The target is the Holliday junction resolvase RecU from Bacillus cereus.

Target sequence: MTIRYPNGKRYNQASQPHKTPIKKHTYSNRGMSLEEELNETNEYYLTHNIACVHKKPTPLQIVKVDYPARSAAVVKEAYFKQPSTTDYNGVYKGKYIDFEAKETKNKTSFPLQNFHLHQIEHMKQVIAHNGIAFVIIKFTLFDELYLLDAKHIIAFWNRQNTGGRKSITKEEIVEHGSLLSCGYHPRIDYIRVLDTVYFS

Starting binder sequence: DDELIANSHATRVEIFTRDGRIIVRMVLRLSPDAPEFSEDYGPFRSLEEALDRAYSLARNTPWDGDLKVIIDLR

In silico complex, binder last:
């Protein structure tokens, strides 16, 4: 059987090629992505003078543009740079906070390969300078969100590197993390958990 | 299929127009020797919105080095 890459090149060995997977229709029942929910949450915190937290810019490097005969440059090829830090940072109660948001459709675990080494190193640096670093993990099929301190992510990462599991089980996330309340003002109340975990 | 996507590596992102609307295609594979497959997301109202979503999706999959983004909004 002849199998082709998307660029038309042949591949000599493979299982049957799969095209587009069946699309999920179980995204957020509010029609919002996790990123959209966090952006709305952070806007709520800012406008109510609770915290100043923002999403970092998407790291795009443009490498190819076309110049149509009479128009301005049109981007044709770019790269997302490998994540070197986390997506969100800000200040709450005088403390630097820094976090990543992740989601998974796995029912029982979260894969550690969704982190990059540079992100782990960044979280270590934040902790070393007395900042607050954490991850928000969404189990999309259960619509459950957990806040997990970066120290646990680092410990699980090290476990993987010394021969252990390549994932964090949901049981481990429930054990070490905090379930987040969701609503409308704010959409994802992670500040309430920060108060309990870091400021109590 | 959701577990397949969760365990796959992103190889590139394609952003294109379908019926006048912007679509993001995530191209994935299980291993370097496996065939590629894809999943489409959208529609989006702008390239900026599509890029932000594509990056968010990419961060939930592993990739090596920089992730190529091909843009064809014709």
């Amino acid at each position: 059987m002849t199998i082709r890459y998307p660029n038309g090149k042949r591949y000599n060995q493979a299982s049957q090629p799969h095209k587009t997977p069946i699309k999920k229709h179980t995204y957020s029942n509010r029609g919002m992505s996790l990123e959209e929910e966090l952006n709305e949450t952070n806007e709520y915190y800012l406008t109510h003078n609770i915290a100043c937290v923002h999403k970092k810019p998407t790291p795009l490097q443009i490498v190819k543009v076309d110049y149509p005969a009479r128009s301005a440059a049109v981007v044709k090829e770019a790269y997302f740079k490998q994540p070197s830090t986390t997506d969100y940072n800000g200040v709450y109660k005088g403390k630097y906070i820094d976090f990543e948001a992740k989601e998974t459709k796995n029912k029982t675990s979260f894969p550690l390969q969704n982190f990059h080494l540079h992100q782990i190193e960044h979280m270590k640096q934040v902790i070393a300078h007395n900042g607050i670093a954490f991850v928000i993990i969404k189990f999309t099929l259960f619509d459950e969100l957990y806040l997990l301190d970066a120290k646990h992510i680092i410990a699980f990462w090290n476990r993987q590197n010394t021969g252990g599991r390549k994932s964090i089980t949901k049981e481990e996330i429930v054990e070490h993390g905090s379930l987040l309340s969701c609503g409308y003002h704010p959409r994802i109340d992670y500040i309430r958990v920060l108060d309990t975990v870091y400021f109590s | 299929d959701d577990e397949l996507i969760a365990n796959s590596h992103a190889t590139r992102v394609e952003i294109f127009t379908r019926d006048g609307r912007i679509i993001v295609r995530m191209v994935l594979r299980l291993s370097p020797d496996a065939p590629e497959f894809s999943e489409d997301y959208g529609p989006f109202r702008s390239l900026e919105e599509a890029l932000d979503r594509a990056y968010s999706l990419a961060r939930n999959t592993p990739w090596d080095g920089d992730l190529k983004v091909i843009i064809d909004l014709r």

Every structure and every effect reported here comes from a computed prediction of the complex, not from measurement.

Round 1 gives the binder arginine in place of His9, alanine in place of Glu39 and isoleucine in place of Thr61, and the modelled interaction is essentially unchanged. In a shifted pose, the longer Arg9 on the first strand forms a hydrogen bond to target Gln113, which histidine only grazes. Positions 39 and 61 stay at the margin of the interface. The starting design remains the parent, the design on which the next round builds.

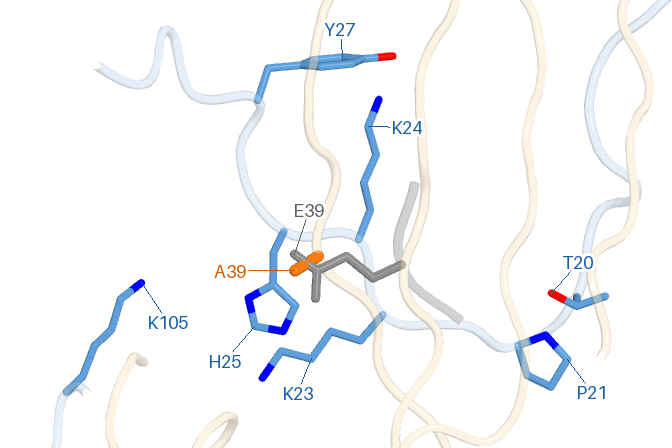
Alanine in place of Glu39 near target Lys23, His25 and Lys105, with the old side chain in gray, the new one in orange and target residues in blue. Dashes in these pictures mark polar contacts in a single prediction; the description keeps to bonds found in a majority of the models.

Round 2 combines arginine in place of His9, isoleucine in place of Thr61 and leucine in place of Ile70. The modelled interaction holds level. Leu70, on the fourth strand, rests against target Glu77 more fully than isoleucine does, while Arg9 and Ile61 only skim the target. Position 70 appears to accept either isomer, and the parent is kept.

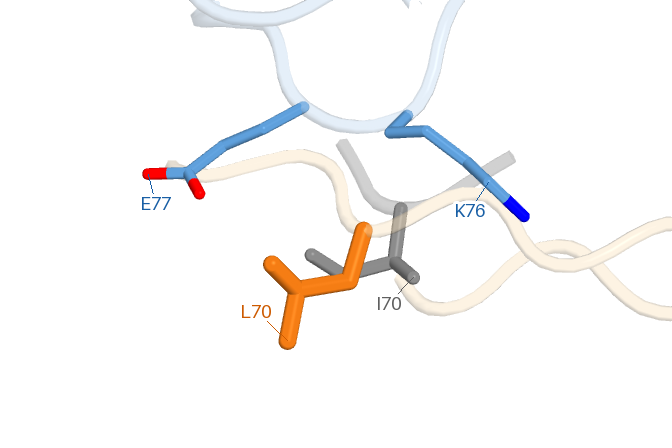
Leucine in place of Ile70, beside target Lys76 and Glu77.

In round 3, methionine in place of Asp1 and glutamine in place of Ser38 leave the modelled interaction about the same. The binder's first residue, previously without a steady partner, lies against target Lys23, and Gln38 on the third strand hydrogen bonds to target Tyr11 and Thr20. The pose moves, however, and binder Asn60 loses its hold on target Glu103, so gains and losses may cancel. Neither substitution is retained.

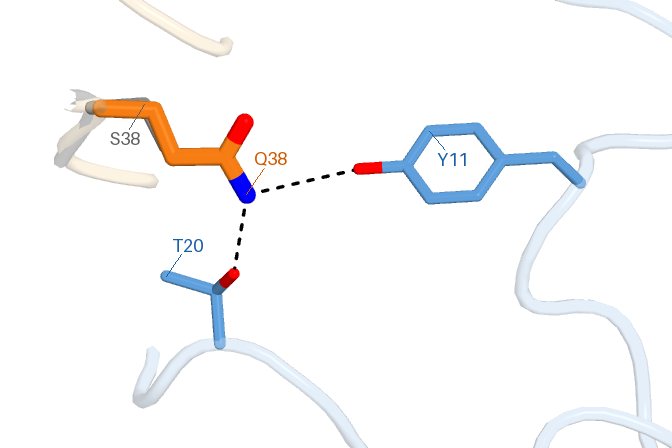
Glutamine in place of Ser38 with target Tyr11 and Thr20, the old binder superimposed on the new pose.

Round 4 introduces leucine in place of Ser38 and lysine in place of Asp72, and the modelled interaction gets slightly stronger. Where serine only brushes the target, Leu38 lies against target His25 and makes backbone hydrogen bonds with target Lys24 and Thr26. Lys72, on the fourth strand, gives up the aspartate's salt bridge to target Lys76. The new backbone pairing may outweigh that loss, although the two effects are not separated. Both substitutions pass into the new parent.

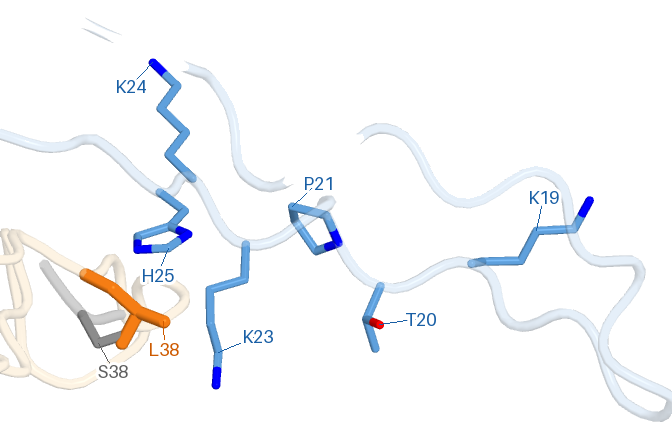
Leucine in place of Ser38, near target Thr20, Lys24 and His25.

With tyrosine in place of Leu38, threonine in place of Arg53 and asparagine in place of Arg59, round 5 yields a slightly weaker modelled interaction. Tyr38 exchanges the backbone pairing for hydrogen bonds to target His18 and Thr20. On the second helix, Thr53 loses the salt bridges to target Glu35 and Glu103, and Asn59 loses those to target Asp87 and Glu100, though it still hydrogen bonds to Glu100. Removing positive charge opposite this acidic surface plausibly contributes to the decline. The parent stands.

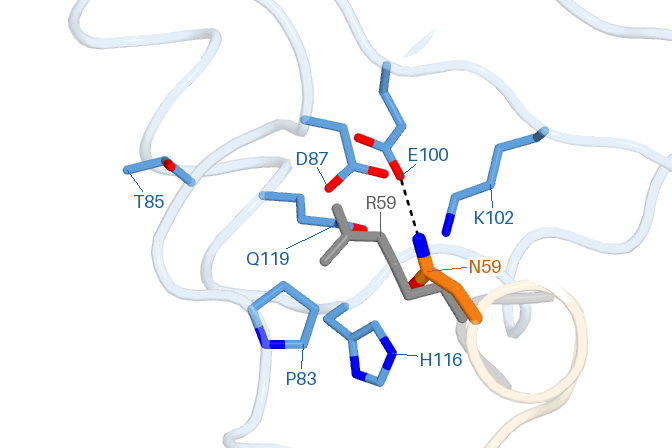
Asparagine in place of Arg59, among target Asp87, Glu100 and Lys102.

Round 6 tests serine in place of Leu38 and glutamate in place of Gly65, with no appreciable change in the modelled interaction. Ser38 keeps the backbone pairing with target Lys24 and hydrogen bonds to target His25, suggesting that this pairing does not require leucine. In the loop after the second helix, Glu65 loses the glycine's backbone hydrogen bond to target Gln82. The parent is unchanged.

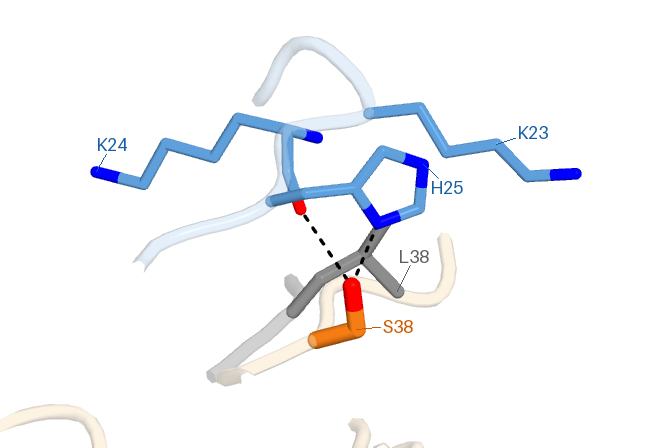
Serine in place of Leu38, alongside target Lys23, Lys24 and His25.

In round 7, valine in place of Ala10 and alanine in place of Pro62 make the modelled interaction stronger. Position 10, on the first strand, has no lasting target contact before or after, and Ala62 sits against target Gln113 as proline does. Nearby, binder Trp63 gains contact with target His116, and binder Asp66 regains a hydrogen bond to the backbone of target Gln82. Removing the rigid proline ring may let this loop settle better, though valine, which suits strands, could also help the fold. This variant becomes the parent.

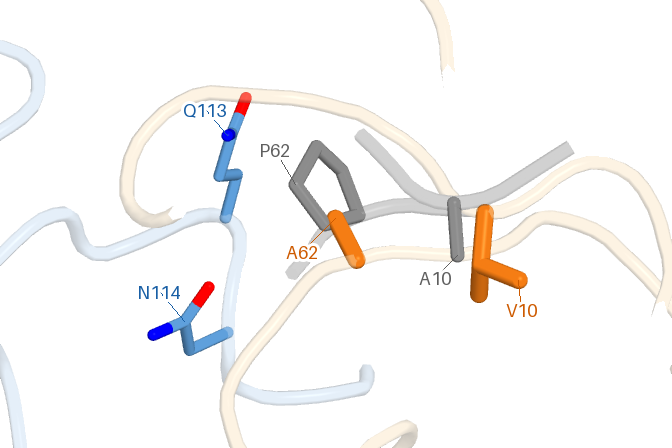
Alanine in place of Pro62 and valine in place of Ala10, with target Gln113 and Asn114.

Round 8 puts isoleucine in place of Thr61 and arginine in place of Trp63. The modelled interaction gets far weaker. Ile61 remains peripheral, while Arg63 trades the tryptophan's contacts with target Pro83 and His116 for a hydrogen bond to the backbone of target Lys81. Because Ile61 also appears in two neutral rounds, the likelier cause is loss of the broad indole ring, which is well suited to lying against proline and histidine. Both substitutions are discarded.

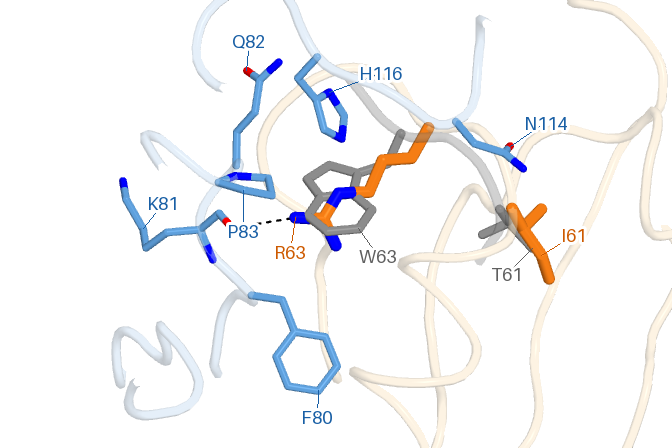
Arginine in place of Trp63 and isoleucine in place of Thr61, near target Lys81, Pro83, Asn114 and His116.

Serine in place of Leu38 and proline in place of Ala62 make up round 9, and the modelled interaction weakens. Position 38, already marginal in this parent, loses steady contact. Pro62 still meets target Gln113, but the pose shifts and binder Ser56 loses a hydrogen bond to target Glu35. Since Ser38 is tolerated in round 6, the result points tentatively to proline's constraint on the loop. The parent keeps Leu38 and Ala62.

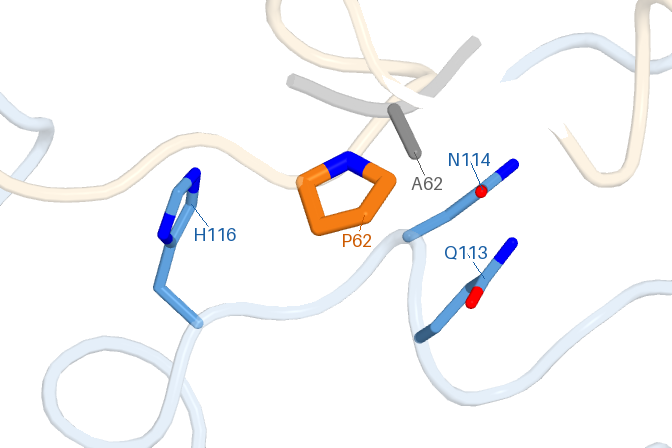
Proline in place of Ala62, beside target Gln113, Asn114 and His116.

Round 10 pairs serine in place of Trp63 with tyrosine in place of Asp66, giving a much weaker modelled interaction. Ser63 makes a backbone hydrogen bond to target His116 but is too small to reproduce the tryptophan's packing. Tyr66 still lies against target Tyr79 and Lys81, yet lacks the aspartate's salt bridge to that lysine and its hydrogen bond to target Gln82. Either loss could account for the decline, and neither substitution is kept.

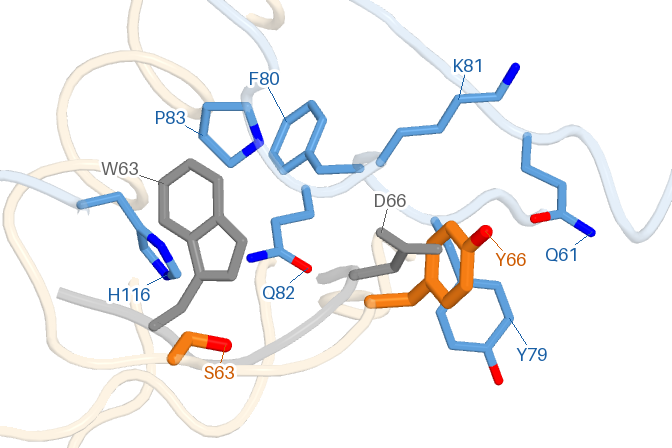
Tyrosine in place of Asp66 and serine in place of Trp63, with target Tyr79, Lys81, Pro83 and His116.

In round 11 the binder receives proline in place of Asn60, phenylalanine in place of Leu67 and phenylalanine in place of Lys68. The modelled interaction becomes far weaker, and the binder cannot be placed reliably enough to read new contacts. In the parent, Asn60 hydrogen bonds to target Glu103 and Asn114, Leu67 pairs with the backbone of target Phe80, and Lys68 lies along target Glu77 and Tyr79. Proline may distort the end of the second helix, or the bulky rings may crowd the fourth strand. The parent is retained.

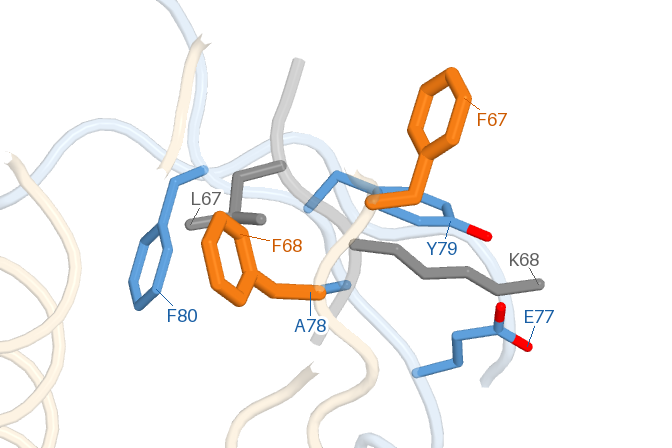
Phenylalanine in place of both Lys68 and Leu67, with target Glu77, Ala78, Tyr79 and Phe80.

Round 12, with glutamine in place of Arg25 and valine in place of Ala62, slightly weakens the modelled interaction. Gln25, on the second strand, makes only glancing contact where arginine has no steady partner, and Val62 touches target Gln113 as alanine does. These contacts do not explain the difference, although a branched side chain may fit the loop less comfortably. The parent again stays.

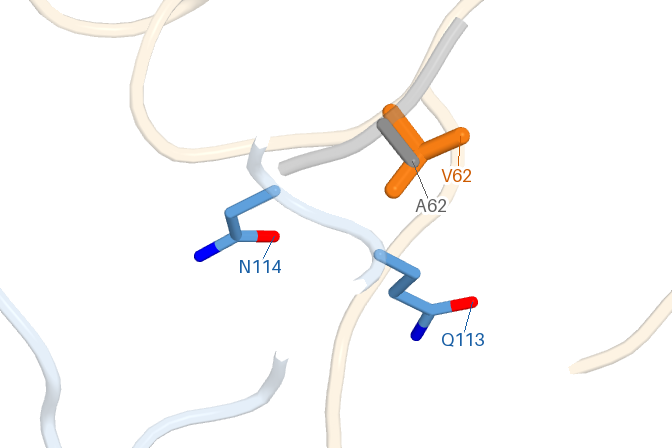
Valine in place of Ala62, next to target Gln113 and Asn114.

Round 13 brings arginine in place of His9, alanine in place of Glu39 and isoleucine in place of Leu51, and the modelled interaction gets stronger. Arg9 gains a hydrogen bond to target Gln113, Ala39 edges toward target His25 and Tyr27, and Ile51 on the second helix keeps the leucine's hydrophobic contacts with target Leu60 and Phe80. In the shifted pose, binder Asp2 and Ile5 also engage target Tyr27. The first two substitutions bring no gain in round 1, which hints that the shape of Ile51 matters, but that round has a different parent and includes Ile61. All three are carried forward.

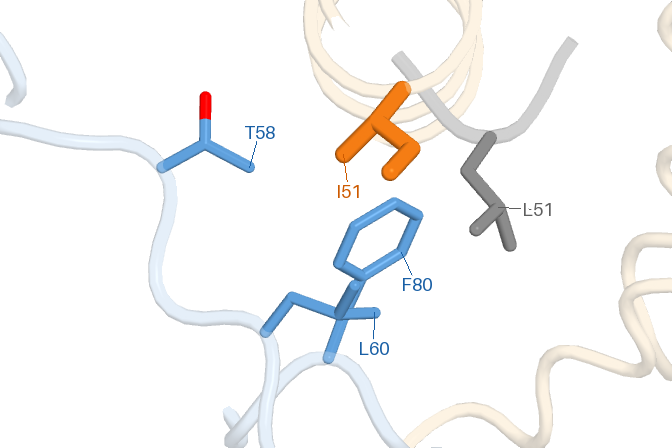
Isoleucine in place of Leu51, with target Thr58, Leu60 and Phe80.

In round 14, threonine in place of Ala6 and tyrosine in place of Asn60 leave the modelled interaction far weaker. Ala6, on the first helix, lightly touches the target surface around Lys105 and Pro111, whereas Thr6 grazes only target Gln113. Tyr60 keeps the hydrogen bond to target Glu103 but loses the packing there, and rests on target Asn114 instead of bonding to it. Binder Asp2, Ile5 and Asn7 also lose contacts, so either larger side chain may be displacing the first helix. The variant is set aside.

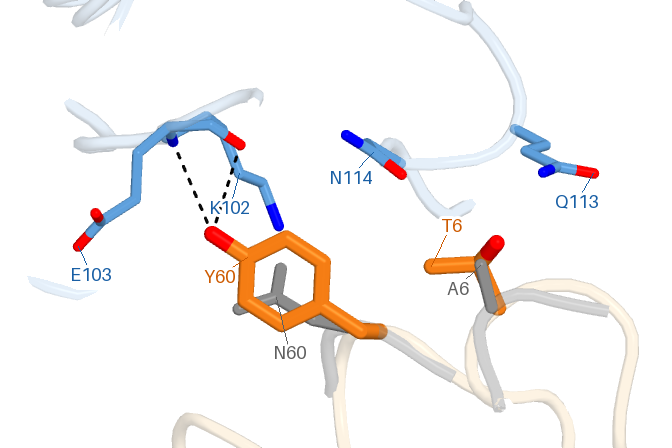
Tyrosine in place of Asn60 and threonine in place of Ala6 near target Glu103, Gln113 and Asn114, the old binder superimposed on the new pose.

Round 15 sets tyrosine in place of Glu3, histidine in place of Arg59 and isoleucine in place of Leu73, and a weaker modelled interaction follows. Tyr3 loosens the contact with target Asn106, while Ile73 preserves the backbone pairing with target Val74. His59 hydrogen bonds to target Glu100 and Gln119 but, being shorter and mostly uncharged, does not replace the salt bridges to target Asp87 and Glu100. As in round 5, this suggests a preference for arginine without isolating it. The parent is kept.

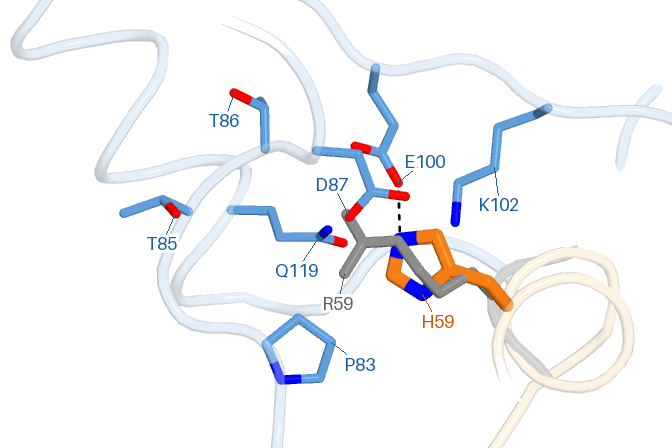
Histidine in place of Arg59, among target Pro83, Asp87, Glu100 and Gln119.

Round 16 tests glutamine in place of Asp2 and asparagine in place of Arg53, and the modelled interaction stays about level. Gln2 remains against target Lys105 but drops the hydrogen bond to target Tyr27, and Asn53 loses the salt bridge to target Glu35. These contacts seem dispensable, or are offset by new ones such as that between binder Asp1 and target His25. Neither substitution is adopted.

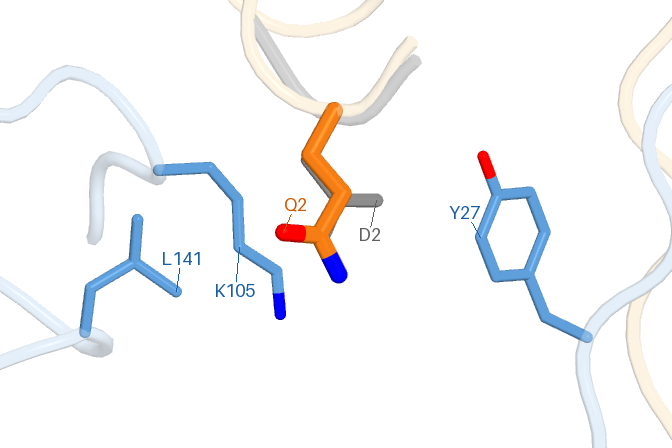
Glutamine in place of Asp2, near target Tyr27, Lys105 and Leu141.

The best design overall is the parent established in round 13. It differs from the start by Arg9, Val10, Leu38, Ala39, Ile51, Ala62 and Lys72. Its modelled interaction is far stronger than that of the starting design, and its interface is predicted with confidence.

Final binder sequence: DDELIANSRVTRVEIFTRDGRIIVRMVLRLSPDAPEFLADYGPFRSLEEAIDRAYSLARNTAWDGDLKVIIKLR

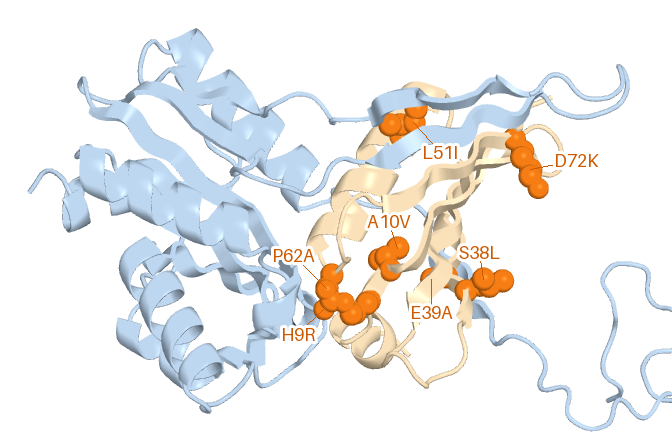
The whole final complex, with the target in pale blue, the binder in pale orange and the side chains that differ from the start as orange spheres.

Against RecU, the predictions favor a binder that offers two strand edges for backbone pairing: the fourth strand along target Val74 to Phe80, and the third along target Lys23 to Asn29. The hydrophobic patch around target Leu60 and Phe80 is covered by binder Ile51, Ala54, Tyr55, Leu67 and Val69, and appears to suit nonpolar or aromatic side chains. The acidic pair of target Asp87 and Glu100 is best matched by a long, positive side chain at binder position 59, whereas the charge at position 53 seems less important.

The most sensitive stretch of the binder appears to run from the end of the second helix into the fourth strand. There the predictions favor a compact, polar asparagine at 60, a small alanine at 62, a large aromatic tryptophan at 63 against target Pro83 and His116, and an acidic aspartate at 66 facing target Lys81. Each preference is inferred from substitutions made in combination. With that limit, the predictions argue against proline at 60 or 62, bulky rings at 60 and 66 to 68, polar replacements for Trp63 and shorter, neutral replacements for Arg59.